Editing a minibinder against a Janibacter PqqD family protein

The target was a PqqD family protein from Janibacter, possibly a single domain of it, and the binder had 88 residues. All structures and binding outcomes here were predicted by computer, and none was measured.

Target sequence: MTRATPPYAVPPGVGWTYGEADDGADLVYVAHLPNGPISVLPGIAALIWRAAVEGSMPVVDTVSATTGHPATTVREDVESFVADLIRQRLIEPT

Starting binder: MYEGDLYIMIIDDNKPKYFIINENGEVEEIDEEEFYKDEEDRDIYEYLFKLSDGKEYKVYFAVKKGYDISAFSNFIGKNYKILKKKFR

Folding the sequences together gives this model.
């Protein structure tokens, strides 16, 4: 089942876009605009970002489903990274 | 790993602002002359950043030739390194 709203919102003043590394891996570029700073989120960080702001499931569940690792195995690490994004004011709880 | 500084131009209301980001993630505003000083040694990538209200900014990254911008990890933090290790 899906959610109507992603688990996190992007605060005012924060912009993002998607890119692709030379090896085809996903990238997210996210910034406080217009004055910076800008962050590059590669690989699993890009997955976490997309799950947080565009996803239809809790972030841990999206990461678990995509990577094949059980949710219990990845929960603490995923939640710690999400907390880092919140600390940097790049996302906020909805 | 990206070596050297990343040069950035952000277009805000048709007015460019220029920045340099070092490998430690520290950001400094620079002028147009410094941004274009060595442009022949860089590839310029254009991105359209979206804000939550639908506003868009054009952002240009000038990356030294031979480098992939994804190697510039100035903001990933300690927890990403741990996650990368687990998800290899």
């Amino acid at each position: 089942m899906t959610r109507a709203t992603p688990p996190y919102a992007v605060p005012p003043g924060v912009g993002w876009t998607y890119g692709e590394a030379d090896d085809g891996a996903d990238l997210v570029y996210v910034a406080h605009l217009p004055n910076g700073p800008i962050s590059v989120l590669p690989g699993i960080a890009a997955l976490i970002w997309r799950a947080a702001v565009e996803g239809s499931m809790p972030v841990v569940d999206t990461v678990s489903a995509t990577t094949g690792h059980p949710a219990t195995t990845v929960r603490e690490d995923v939640e710690s990274f999400v907390a880092d994004l919140i600390r940097q004011r790049l996302i906020e709880p909805t | 790993m990206y070596e050297g500084d990343l040069y950035i131009m952000i277009i805000d209301d048709n007015k460019p602002k220029y920045f340099i980001i070092n490998e430690n993630g520290e950001v400094e505003e620079i002028d147009e002359e410094e941004f274009y000083k060595d442009e022949e040694d860089r590839d310029i990538y254009e991105y359209l950043f979206k804000l939550s209200d639908g506003k868009e900014y054009k952002v240009y990254f000038a990356v030294k030739k031979g480098y992939d911008i994804s190697a510039f990890s100035n903001f990933i933090g300690k927890n990403y390194k741990i996650l990368k290790k687990k998800f290899r």

The starting binder laid its fourth strand alongside the target's Trp16 and Thr17, joined by backbone hydrogen bonds. Its sheet covered target Tyr29, Leu33, Pro34 and Ile38, while its third helix lay against the target's helices. Each variant edited the baseline, the best binder so far, and was compared with it.

1. p.Phe49Met, p.Ser70Lys, p.Phe75Leu and p.Leu83Arg together gave a large predicted loss. Binder Phe49 had spanned target Gly15 to Thr17 and Tyr29 to Ala31, and Leu83 had lain against target Ile44 and Phe81. Removing a broad ring or adding charge among hydrophobic groups could each be costly, but the variant had no reliable placement to inspect.

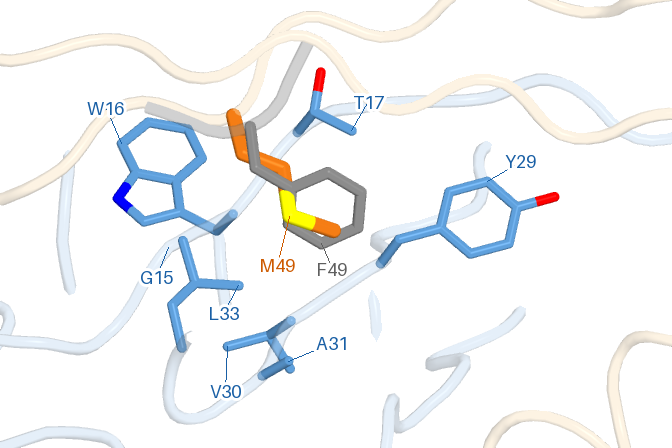
The p.Phe49Met site near target Trp16, Tyr29 and Leu33, with the old side chain gray, the new one orange and target residues blue. The close-ups each come from a single predicted structure, whose polar contacts are dashed; some don't hold up in repeat predictions, and the text doesn't count them.

2. p.Asp12Tyr with p.Phe75His made a poorer predicted binder. Binder Asp12 had touched target Pro34, and Phe75 had met target Ser39, Gln88 and Leu90. Histidine is more polar than phenylalanine and tyrosine bulkier than aspartate, but with the docking uncertain, neither could be singled out.

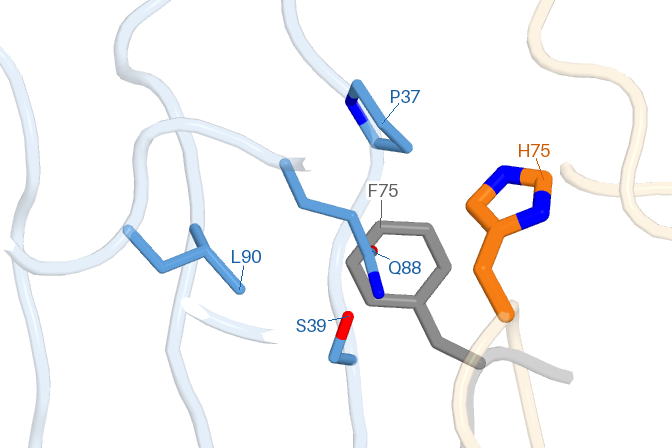
The p.Phe75His edit near target Ser39, Gln88 and Leu90.

3. p.Phe49Leu, p.Lys50Ser, p.Ile76Met and p.Lys86Glu were predicted to be very damaging, and no dependable complex emerged. The ring at binder position 49 was gone again, and glutamate replaced a lysine that had formed a salt bridge with target Asp77, possibly turning attraction into repulsion.

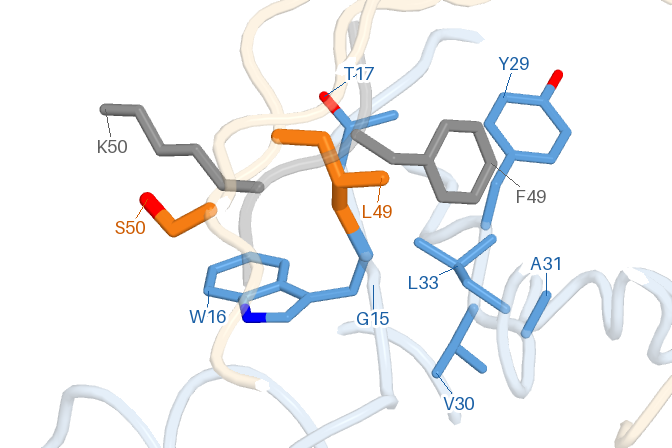
The p.Phe49Leu and p.Lys50Ser edits near target Trp16, Thr17 and Tyr29.

4. p.Ile21Arg with p.Leu51Arg was predicted to be tolerated, without displacing the baseline. Binder Arg21 largely gave up isoleucine's contact with target Ile38. Arg51 kept target Gly13 and Gly15, added Val14 and hydrogen-bonded to the backbone of Leu33. The two effects may have cancelled.

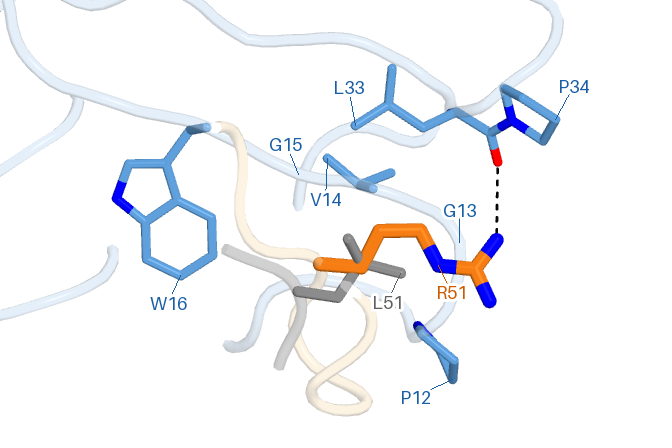
The p.Leu51Arg edit beside target Gly13, Val14, Gly15 and Leu33.

5. p.Ile10Leu with p.Phe49Met made a much poorer predicted binder, with no clear binding position. Binder Ile10 had covered target Leu33, Pro34 and Ile38. Phe49 was the edited residue shared with variants 1 and 3, suggesting that its flat ring suited the target's sheet, though it was never changed alone.

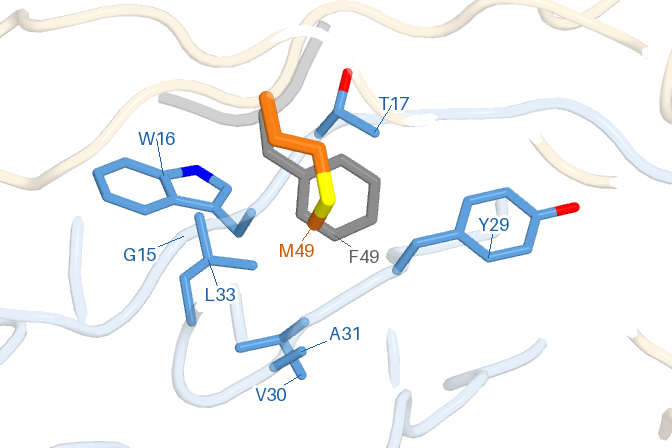
The p.Phe49Met edit near target Gly15, Trp16, Tyr29 and Ala31.

6. p.Ser52Pro brought a predicted gain and became the baseline. Serine had only grazed the target loop around Pro11, whereas proline rested on target Val10, and binder Leu51 gained target Val14. Proline restricts the backbone, so it may have steadied the binder loop following the paired strand.

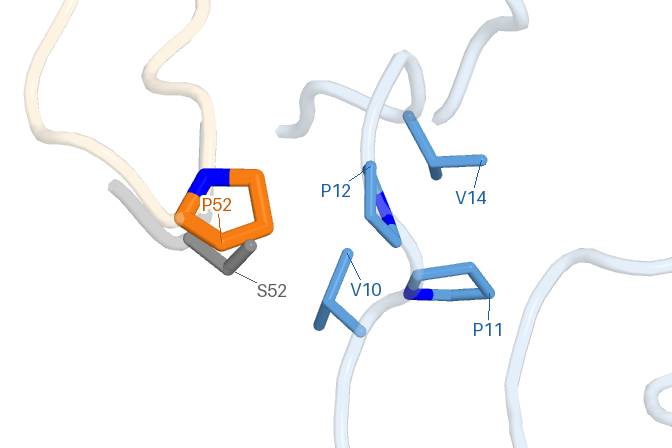
The p.Ser52Pro edit beside target Val10, Pro11, Pro12 and Val14.

7. p.Leu51Ile was predicted to be very harmful. Leucine had fitted against target Gly13 to Gly15 and Leu33, but with isoleucine the binder could not be placed reliably. The two are isomers, so the likely problem was shape: isoleucine branches right beside the backbone.

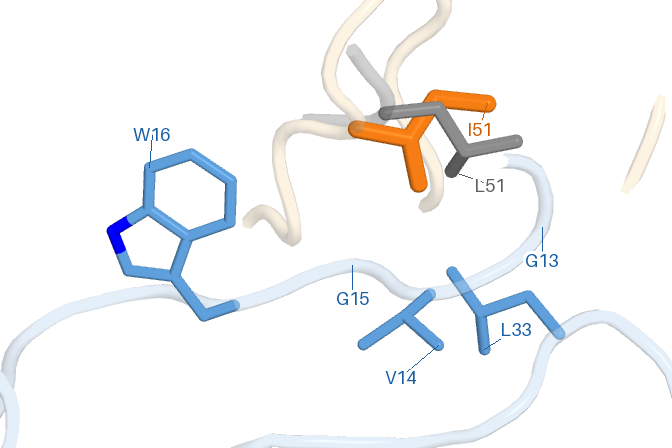
The p.Leu51Ile site near target Gly13, Val14, Gly15 and Leu33.

8. p.Ile8Val, p.Ile10Val, p.Tyr47Arg and p.Ile76Leu made a better predicted binder, and all were carried forward. The smaller valines kept their target partners, Ile38 for position 8 and Leu33 and Pro34 for position 10. Binder Arg47 held target Thr17 and Tyr29 but lost Gly19, while Leu76 held target Leu41 but lost Phe81. These contacts did not explain the gain or credit any one edit.

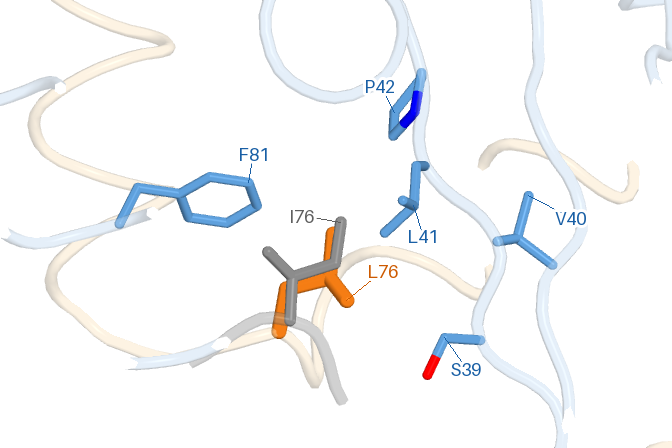
The p.Ile76Leu edit near target Leu41 and Phe81.

9. p.Lys17Ile was predicted to be helpful and joined the baseline. It exchanged a hydrogen bond to target Asn35 for packing against target Pro34. Exposed hydrogen bonds compete with water, so covering the nonpolar proline ring was plausibly worth more. Isoleucine also suits strands.

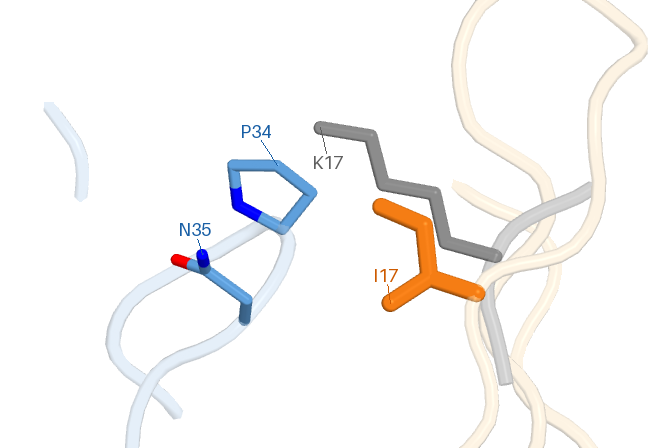
The p.Lys17Ile edit beside target Pro34 and Asn35.

10. p.Leu51Tyr produced a large predicted loss. Tyrosine kept leucine's partners and added a hydrogen bond to the backbone of target Leu33, yet binder Phe49 lost target Ala31. Since flexible arginine had been accommodated here, the rigid ring may have disturbed the neighboring packing.

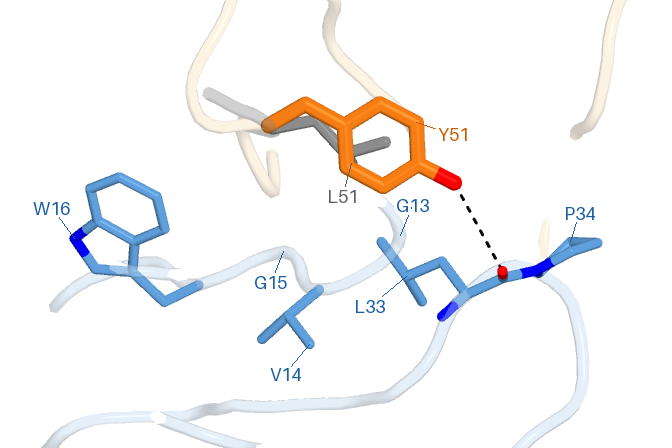
The p.Leu51Tyr edit beside target Gly13, Gly15 and Leu33.

11. p.Leu76Arg was predicted to be damaging. Leucine had rested on target Leu41, but arginine merely brushed target Gln88, and binder Ser73 lost target Pro42. A charged side chain probably suited this nonpolar patch poorly.

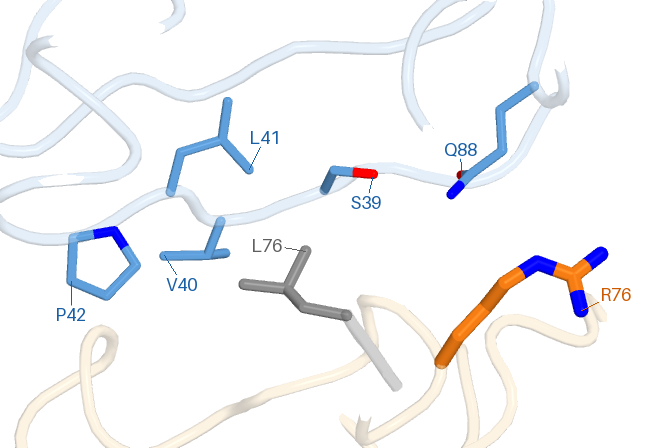
The p.Leu76Arg edit near target Leu41, Pro42 and Gln88.

12. p.Val10Met, p.Phe61Trp, p.Asp68Tyr and p.Ile82Asn made a far poorer predicted binder. Binder Met10 reached target Leu33 as well as Pro34, and Trp61 still met target Tyr29 and Ile38. However, Tyr68 lost a hydrogen bond to the backbone of target Asp22, and Asn82 scarcely reached target Asp77. Those losses, or crowding by larger side chains, may have been responsible.

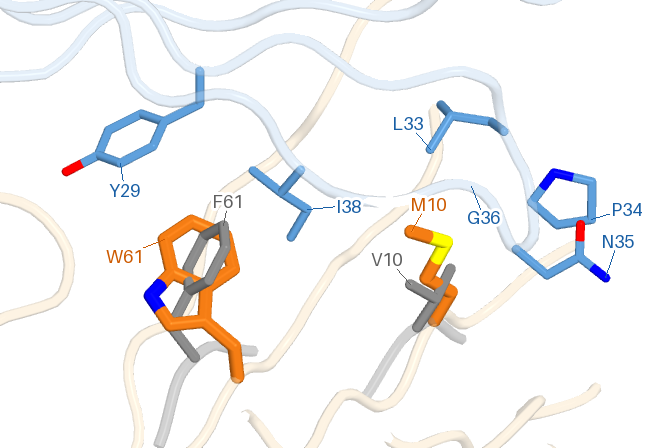
The p.Val10Met and p.Phe61Trp edits near target Tyr29, Leu33, Pro34 and Ile38.

13. p.Tyr57Asp was predicted to be highly damaging and left the binder's position unresolved. The tyrosine ring had covered target Leu33 and Pro34. Short, charged aspartate presumably could not replace that hydrophobic cover.

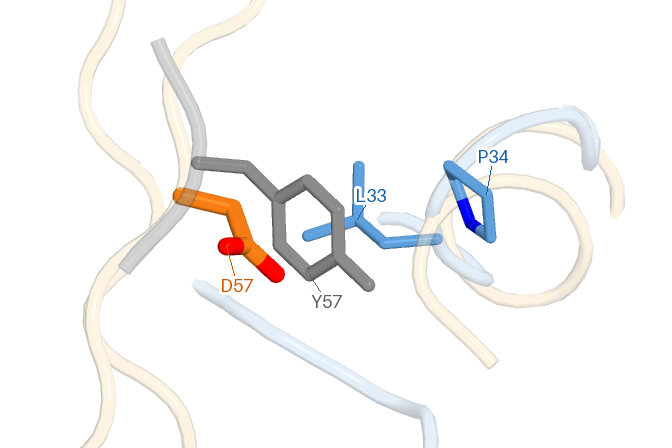
The p.Tyr57Asp variant laid onto the earlier design's pose, near target Leu33 and Pro34.

14. p.Leu76Ile, a return to the starting residue, gave a large predicted loss. Isoleucine kept target Leu41 and added Ser39 and Phe81, while binder Leu83 lost target Val78. The added contacts did not explain the outcome, but leucine's greater preference for helices might. The result suggested that Leu76 had contributed to variant 8's gain.

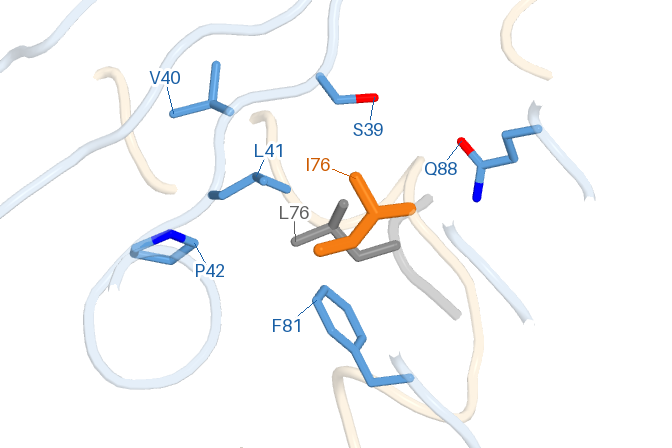
The p.Leu76Ile edit near target Ser39, Leu41 and Phe81.

15. p.Phe61Ile with p.Phe72Ile was predicted to be advantageous, and both entered the baseline. Binder Ile61 retained target Tyr29 and Ile38, and Ile72 settled against target Val40, which phenylalanine had hardly reached. Smaller side chains may have fitted more closely, though their effects were not separated.

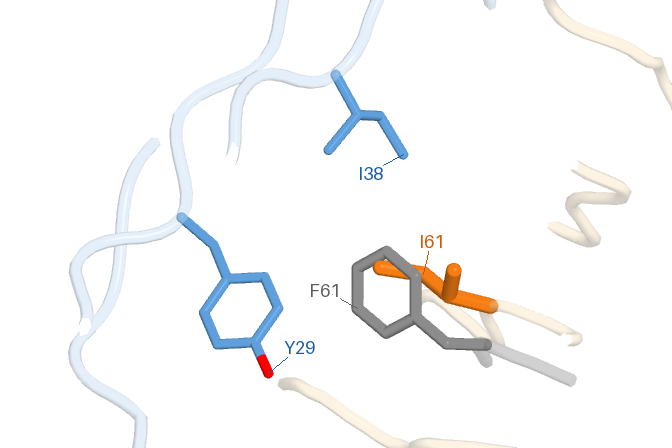
The p.Phe61Ile edit beside target Tyr29 and Ile38.

16. p.Tyr2Lys with p.Val27Thr was predicted to be very harmful. Binder position 2 had no lasting target contact before or after. Thr27 kept target Pro37 but lost Gly36, and binder Asp68 lost its hydrogen bond. Either the new hydroxyl or an effect of Lys2 on the binder's fold could have mattered.

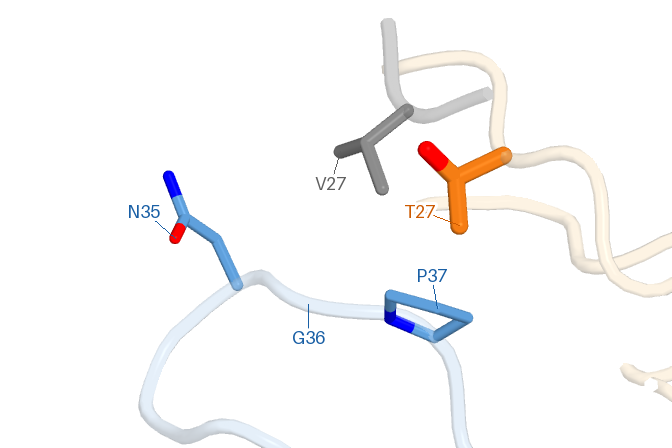
The p.Val27Thr edit beside target Gly36 and Pro37.

17. p.Ile21Ser made a poorer predicted binder. Serine hydrogen-bonded to the backbone of target Ile38 but gave up isoleucine's packing on target Pro37 and Ile38, and binder Ile61 also lost Ile38. It was perhaps too small to cover this patch, since long arginine had been tolerated in variant 4, albeit alongside another edit.

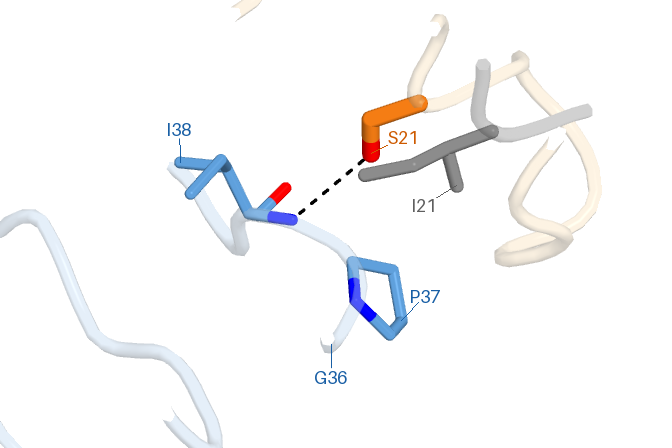
The p.Ile21Ser edit beside target Pro37 and Ile38.

18. p.Leu51Phe, p.Tyr57Thr, p.Ile61Leu and p.Ala62Gly led to a large predicted loss. Binder Phe51 added target Val14, but Phe49 lost target Ala31, as it had with Tyr51. Thr57 lost target Pro34 and nearly lost Leu33, while Leu61 lost target Ile38. Position 62 made no steady target contact, though glycine can weaken a strand. Any of these could have contributed.

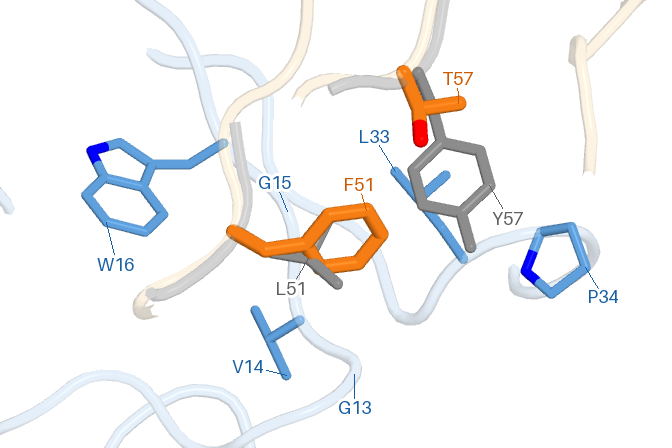
The p.Leu51Phe and p.Tyr57Thr edits near target Gly15, Leu33 and Pro34.

The best design was variant 15, carrying the edits of variants 6, 8, 9 and 15. It was a far better predicted binder than the start, with a confidently modelled interface.

Final binder: MYEGDLYVMVIDDNKPIYFIINENGEVEEIDEEEFYKDEEDRDIYERLFKLPDGKEYKVYIAVKKGYDISAISNFLGKNYKILKKKFR

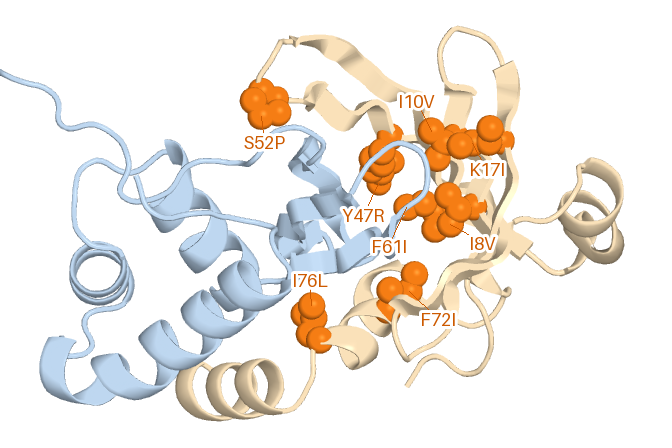
The final complex, with the target pale blue, the binder pale orange and side chains that differ from the start as orange spheres.

For this target, the predictions favored a strand paired with its Trp16 and Thr17, and nonpolar cover over its Leu33 to Leu41 stretch. On the binder, single edits supported leucine at 51 and 76, proline at 52, tyrosine at 57 and isoleucine at 17 and 21. Combined edits pointed less firmly to phenylalanine at 49 and compact hydrophobic residues at 8, 10, 27, 61 and 72. Binder Tyr80, Leu83 and Phe87 covered the target's helices, and Lys86 paired with target Asp77, although none was tested alone.

The predictions disfavored isoleucine or a ring at binder position 51, isoleucine or arginine at 76, aspartate at 57 and serine at 21. Overall, they favored well-fitted hydrophobic side chains over added bulk or an extra hydrogen bond.